# Minibinder variants against the J domain of dnaJ 20

The target was the J domain of chloroplastic chaperone protein dnaJ 20 from Arabidopsis thaliana.

Target sequence: SFYDLLGVTESVTLPEIKQAYKQLARKYHPDVSPPDRVEEYTDRFIRVQEAYETLSDPRRRVLYDRDL

Starting binder sequence: QPYQFAFGALLWLLDKFDGPEFIRKRRKIFILTLKIRKKASKEELEKLKKKQDEIVEKNKNDPEKAYEELKKLYEEFLAQ

In silico complex, binder last:
Amino acid sequence: SFYDLLGVTESVTLPEIKQAYKQLARKYHPDVSPPDRVEEYTDRFIRVQEAYETLSDPRRRVLYDRDL
Amino acid sequence: QPYQFAFGALLWLLDKFDGPEFIRKRRKIFILTLKIRKKASKEELEKLKKKQDEIVEKNKNDPEKAYEELKKLYEEFLAQ
Repeated sequence: SFYDLLGVTESVTLPEIKQAYKQLARKYHPDVSPPDRVEEYTDRFIRVQEAYETLSDPRRRVLYDRDL
Repeated sequence: QPYQFAFGALLWLLDKFDGPEFIRKRRKIFILTLKIRKKASKEELEKLKKKQDEIVEKNKNDPEKAYEELKKLYEEFLAQ
């Protein structure tokens, strides 16, 4: 789930979602990735970006949660 | 750090564009920086980082203007 991708629970608050995204960016953003794993980490971070985009928008989050 | 082309700008925009309507703008910037990173040489990334840092500093109190200037910078690089 998007919650799993961010490493958070379904009760997470918006500030916690933002903080989880920032922590994942510090690990998986291509600028800070190990050179031999940049492509793998970038692919993971793209999925993390999608999760953040959905869950940090209250309206999209409600719709996402309905379809879980 | 030698590999922080766009990471600082990402975090800056995240802190300054704090609202649902800005999520897509932040994502747009991120996608553009990915395309640049795949195309650009190390020297080109260093020059872009200097221009990026100037844009952020000049517009530190106007993050929407900073976004538009960053987007233009990245799009112009990719168009050449």

All structures and binding outcomes below were computed from models of the interface, and none was measured.

1. D15E lengthened an acidic side chain in the binder's first helix, where Asp15 formed salt bridges with target Lys18 and Lys22. The resulting variant was predicted to bind about as tightly as the baseline, here the starting design, and was not kept. Glu15 paired only with Lys22, and the binder's second helix lost contacts with target Tyr52, Ser56 and Pro58. Preserving a negative charge beside the lysines may have been enough.

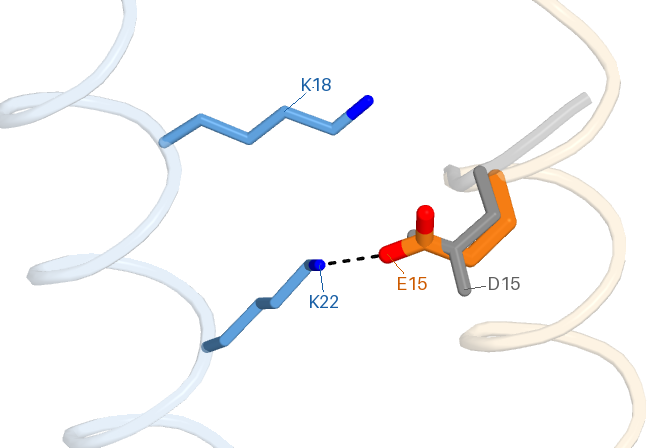
D15E beside target Lys18 and Lys22, with the old side chain in gray, the new one in orange and target residues in blue. Throughout, dashed lines are the polar contacts of just the one model drawn; the text goes by what most predictions agree on, which may be fewer bonds.

2. R24K exchanged one basic residue for another in the binder's second helix, where Arg24 sat near the like charge of target Arg60. Against the baseline, predicted binding was about equivalent, and Arg24 stayed. Lys24 made no lasting contact with the target, so any relief of repulsion apparently counted for little.

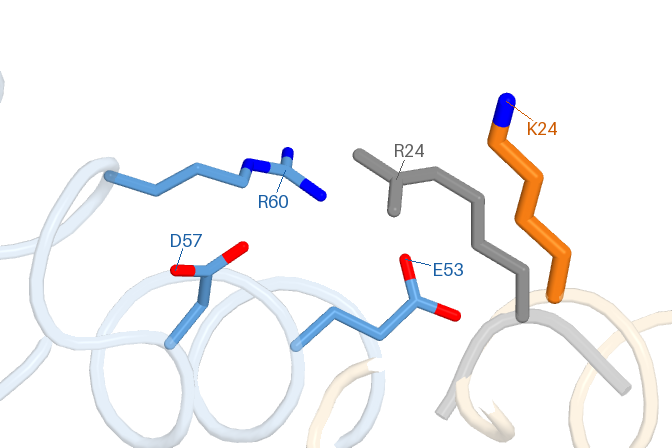
R24K with target Glu53, Asp57 and Arg60.

3. L14E put an acid in the first helix, where binder Leu14 lay against target Lys18, Tyr21, Lys22 and Tyr52 and made a backbone hydrogen bond to Lys18. On this prediction, the change made binding weaker, and it was dropped. The variant could not be placed reliably on the target. Leucine probably suited the tyrosine rings and the hydrocarbon stems of the lysines, whereas a carboxylate would be costly to bury even near positive charges.

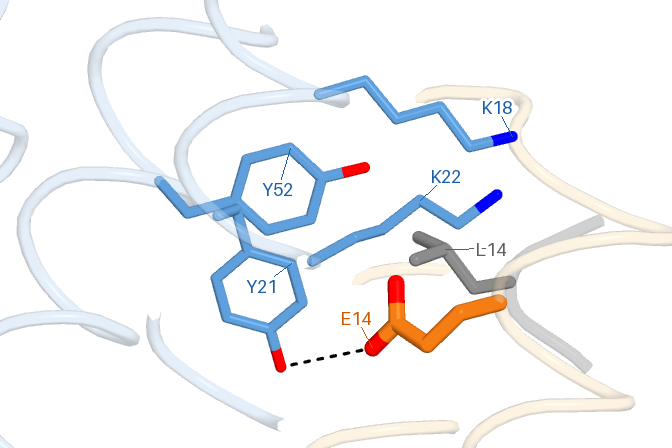
L14E with target Lys18, Tyr21, Lys22 and Tyr52.

4. F7H placed a smaller, more polar ring in the first helix. Binder Phe7 had nestled among target Ala25, Arg26, His29, Asp31 and Val32, with a backbone hydrogen bond to Asp31. The histidine variant was modelled as a looser binder than the baseline and was set aside. Its position on the target was too uncertain to assign contacts, but a loss of hydrophobic packing was a plausible cause.

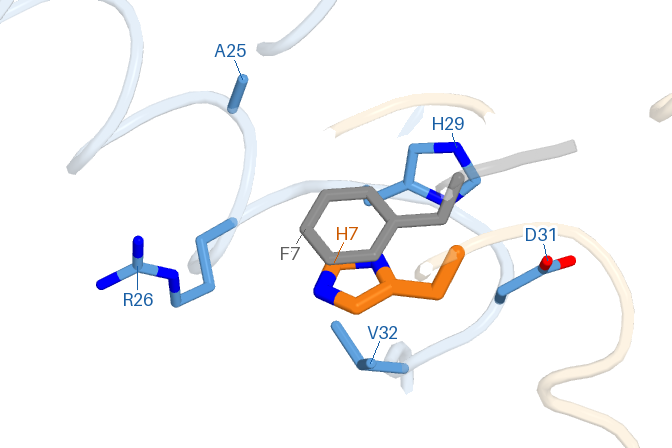
F7H with target Ala25, Arg26, His29, Asp31 and Val32.

5. P20I replaced binder Pro20, which rested on target loop residues Asp57 and Pro58 from the near end of the second helix. Compared with the baseline, computed binding was much the same, so proline remained. Ile20 touched the same residues, suggesting that this contact did not depend on the proline ring.

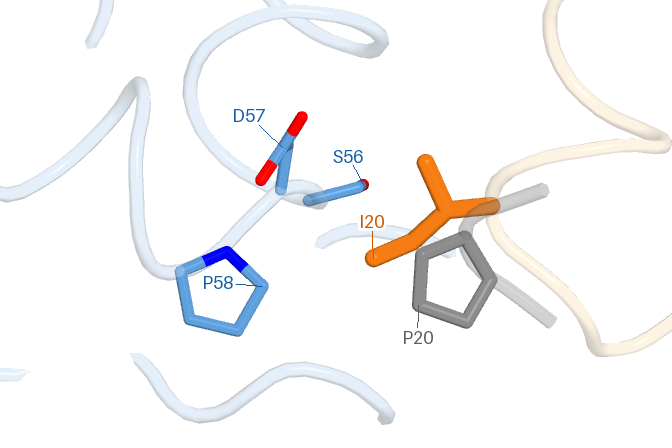
P20I with target Ser56, Asp57 and Pro58.

6. Q4F introduced an aromatic ring into the binder's N-terminal loop, where Gln4 only grazed target Asp31. The prediction was that this would weaken binding, and Gln4 was retained. No dependable arrangement of the complex emerged. A large nonpolar group may have been a poorer neighbor for the aspartate than an amide, though there were no contacts to confirm this.

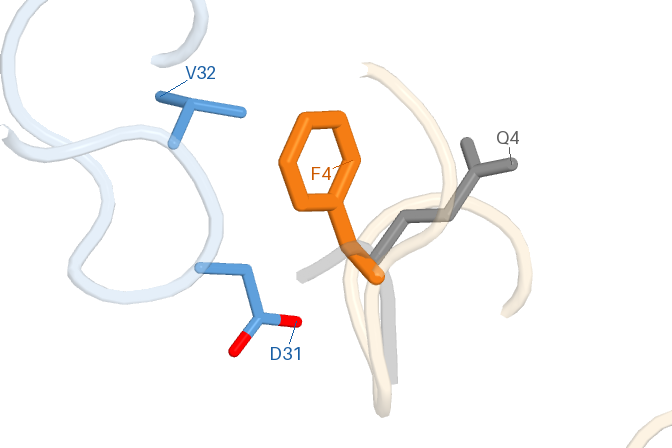
Q4F with target Asp31 and Val32.

7. Y3F removed the hydroxyl from binder Tyr3, another loop residue in glancing contact with target Asp31. The resulting variant was predicted to bind more tightly than the baseline and took its place. Phe3 still only brushed Asp31, but binder Gln4 now settled against that residue. The benefit may therefore have been indirect, through the way the loop sat on the target.

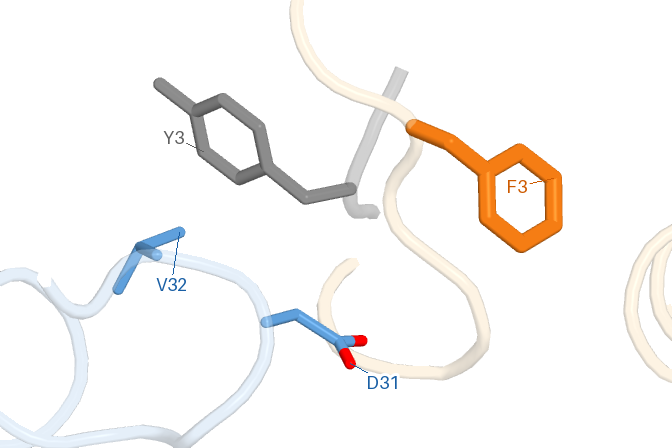
Y3F with target Asp31 and Val32.

8. I23K put a positive charge in the second helix, where binder Ile23 leaned on target Glu53 and Ser56. Against the baseline, predicted binding was far weaker, and the change was discarded. The model gave no trustworthy placement for this variant. Although Glu53 offered an opposite charge, the position probably called for compact nonpolar packing, which a long, charged lysine would supply poorly.

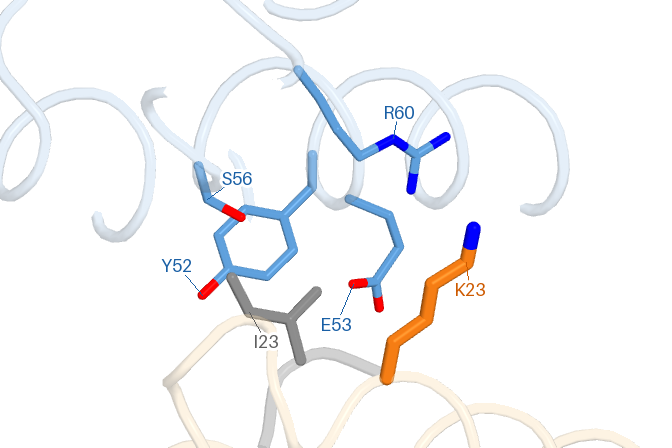
I23K with target Tyr52, Glu53, Ser56 and Arg60.

9. R26L made a second-helix position nonpolar, replacing binder Arg26 and its hydrogen bond to target Tyr52. On this prediction, binding became stronger, and R26L joined Y3F in the baseline. Leu26 lay against target Tyr21. Elsewhere, binder Phe17 gained a backbone hydrogen bond to target Lys18, while binder Arg24 and Phe30 picked up contacts with target Glu53 and Gln49, respectively. Leucine likely matched the aromatic patch better than a charged group did, and may have let its neighbors sit closer.

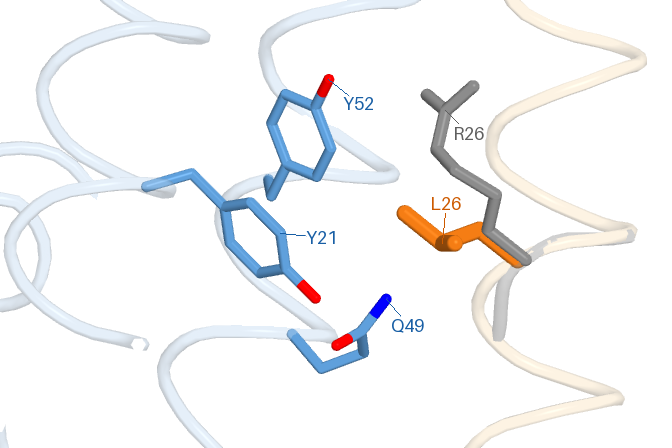
R26L with target Tyr21, Gln49 and Tyr52.

10. R27M removed the charge at the next position, where binder Arg27 lay along target Gln49 and formed a salt bridge with Glu53. The methionine variant was computed to be a much looser binder than the baseline and was not kept. Met27 preserved the Gln49 contact but could not form the salt bridge, which pointed to that ion pair as the important loss. Adjacent arginines thus responded in opposite ways to nonpolar replacement, probably because one faced tyrosines and the other an acid.

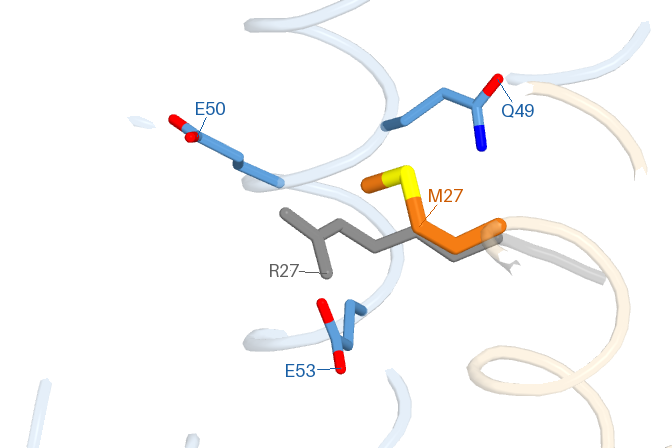
R27M with target Gln49, Glu50 and Glu53.

11. F30V shrank binder Phe30, which reached from the second helix to target His29, Pro30, Phe45, Ile46 and Gln49. Relative to the baseline, modelled binding was roughly equivalent, and phenylalanine stayed. Val30 touched only Phe45 and Gln49. Binder Gln4, Leu26 and Arg27 gained packing against target Val32, Tyr52 and Glu53, respectively, while binder Leu10, Leu14 and Arg24 lost theirs against target Phe45, Lys22 and Glu53. The interface seemed able to rearrange around a smaller hydrophobic residue.

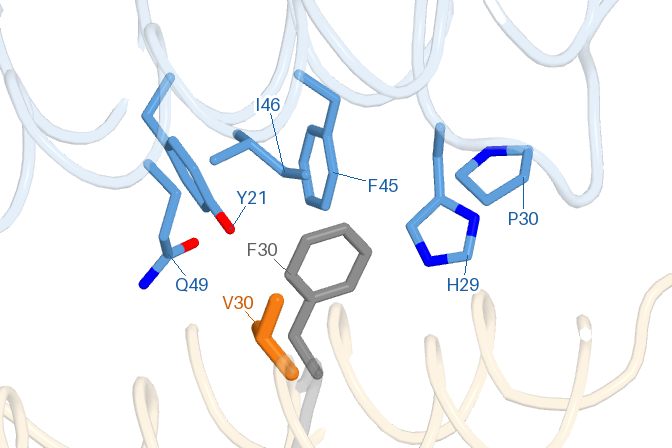
F30V with target Tyr21, His29, Pro30, Phe45, Ile46 and Gln49.

12. F30E put a carboxylate where the same binder ring had spanned the target's His29 loop and Phe45 helix. The prediction was for far weaker binding, and the change was dropped. Glu30 hydrogen-bonded to target His29 but reproduced none of the ring's packing. Binder Leu34 traded target Thr42 for Pro30, and binder Leu10 and Arg24 again lost target Phe45 and Glu53. The hydrogen bond probably could not repay the cost of placing a charge on a largely nonpolar surface.

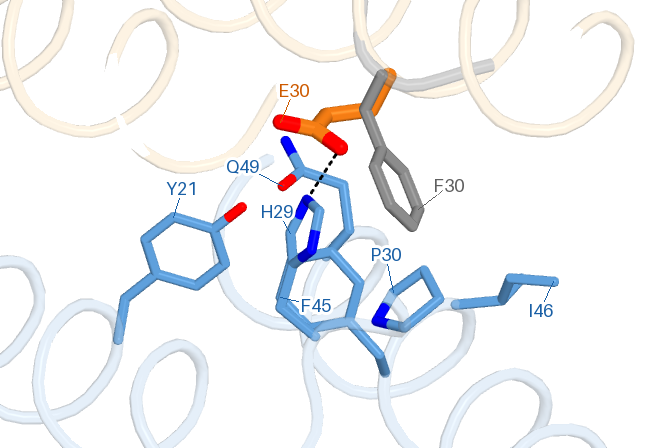
F30E with target Tyr21, His29, Pro30, Phe45, Ile46 and Gln49.

13. I23V trimmed a carbon from binder Ile23, which in the current baseline touched target Tyr52, Glu53 and Ser56. The resulting variant was predicted to be a tighter binder than the baseline, and I23V was carried forward with Y3F and R26L. Val23 kept Tyr52 and Glu53 but no longer reached Ser56, so the contacts alone did not explain the gain. Taken with the lysine result, it suggested a confined site suited to a small, branched, nonpolar residue.

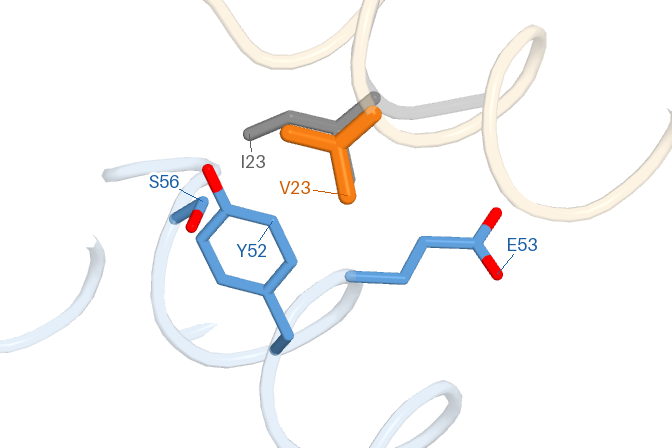
I23V with target Tyr52, Glu53 and Ser56.

14. F30Y added a hydroxyl to binder Phe30, whose ring still met target His29, Pro30, Phe45, Ile46 and Gln49. Against the baseline, computed binding was far weaker, and Phe30 was retained. Tyr30 lost Pro30 and Ile46, while binder Leu10 and Arg27 lost target Phe45 and Gln49. Binder Arg24 gained a salt bridge to target Asp57 but also approached the like-charged Arg60. Since valine had been tolerated despite shedding several of the same contacts, the likelier problem was a polar group in a hydrophobic site, as with glutamate, perhaps made worse by crowding.

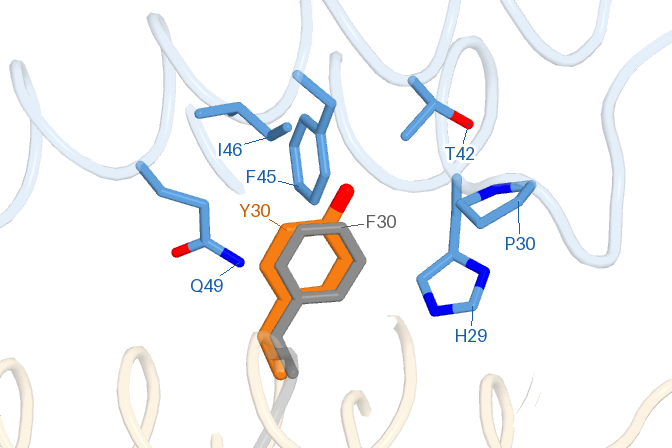
F30Y with target His29, Pro30, Thr42, Phe45, Ile46 and Gln49.

15. R37L removed a charge farther along the second helix, where binder Arg37 rested on target Pro30 and formed a salt bridge with Asp31. On this prediction, the change weakened binding, so arginine stayed. Leu37 held on to Pro30, which binder Leu34 now also touched, but the salt bridge was gone. Nonpolar contact apparently did not make up for the lost charge pairing.

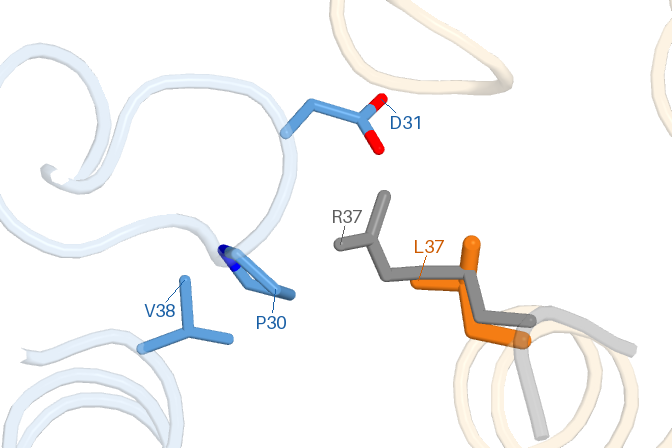
R37L with target Pro30, Asp31 and Val38.

16. F7S substituted a small polar side chain for binder Phe7, which covered target Ala25, Arg26, His29, Asp31 and Val32. The serine variant was modelled as a far looser binder than the baseline and was discarded. Ser7 still touched His29 and Asp31, kept the backbone hydrogen bond to Asp31 and added a side-chain one, but lost Ala25, Arg26 and Val32. In line with the histidine result, hydrophobic coverage seemed to matter more here than polar bonding.

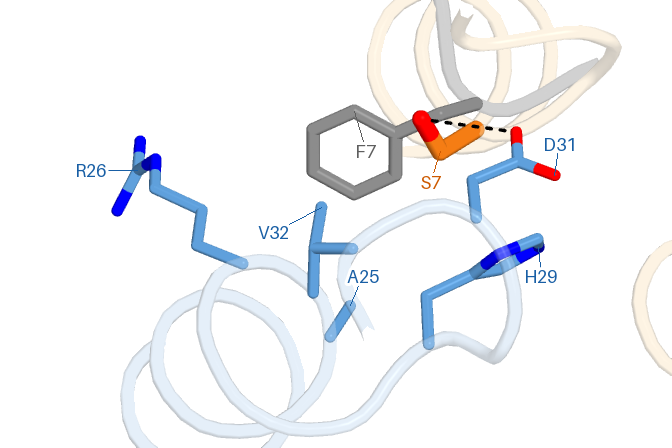
F7S with target Ala25, Arg26, His29, Asp31 and Val32.

17. F7L offered an aliphatic side chain to the same target patch, from Ala25 to Val32, in place of the binder's Phe7 ring. Compared with the baseline, predicted binding was about equal, and the change was not adopted. Leu7 kept every contact except target Arg26, which binder Leu11 picked up, and binder Arg37 gained a hydrogen bond to the backbone of target Pro30. The position appeared to need nonpolar bulk, though not necessarily a ring.

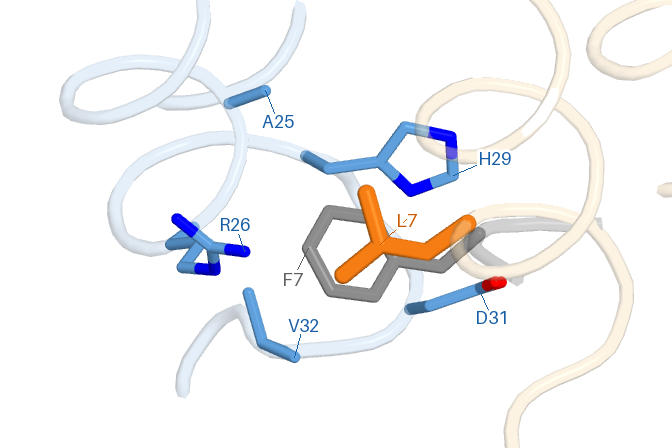
F7L with target Ala25, Arg26, His29, Asp31 and Val32.

The best design overall carried Y3F, I23V and R26L. It was predicted to bind far more strongly than the starting design, and its interface was modelled with confidence.

Final binder sequence: QPFQFAFGALLWLLDKFDGPEFVRKLRKIFILTLKIRKKASKEELEKLKKKQDEIVEKNKNDPEKAYEELKKLYEEFLAQ

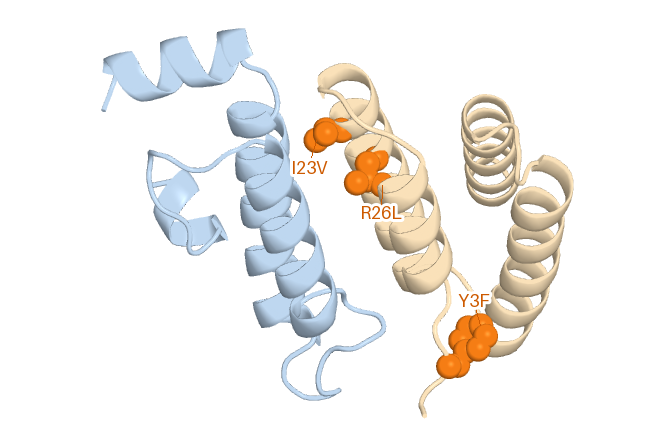
The whole final complex, with the target in pale blue, the binder in pale orange and the changed side chains Phe3, Val23 and Leu26 as orange spheres.

For this target, the predictions favored a binder that presented nonpolar side chains from both helices. In the first helix, that meant phenylalanine or leucine at position 7 against target Ala25, His29 and Val32, and leucine at 14 against target Tyr21 and Tyr52. In the second, it meant a compact valine at 23 beside target Tyr52 and Glu53, leucine at 26 on target Tyr21, and phenylalanine or valine at 30 on target Phe45. In the binder's N-terminal loop, whose backbone hydrogen-bonded to target Asp31, phenylalanine was preferred to tyrosine at 3, and glutamine to phenylalanine at 4.

The predictions also favored keeping binder Arg27 paired with target Glu53 and binder Arg37 with target Asp31, while binder positions 15, 20 and 24 each tolerated the one change tried. They argued against removing either of those salt bridges, and against polar or charged side chains at binder positions 7, 14, 23 and 30, even where a new hydrogen bond formed or an opposite charge lay nearby.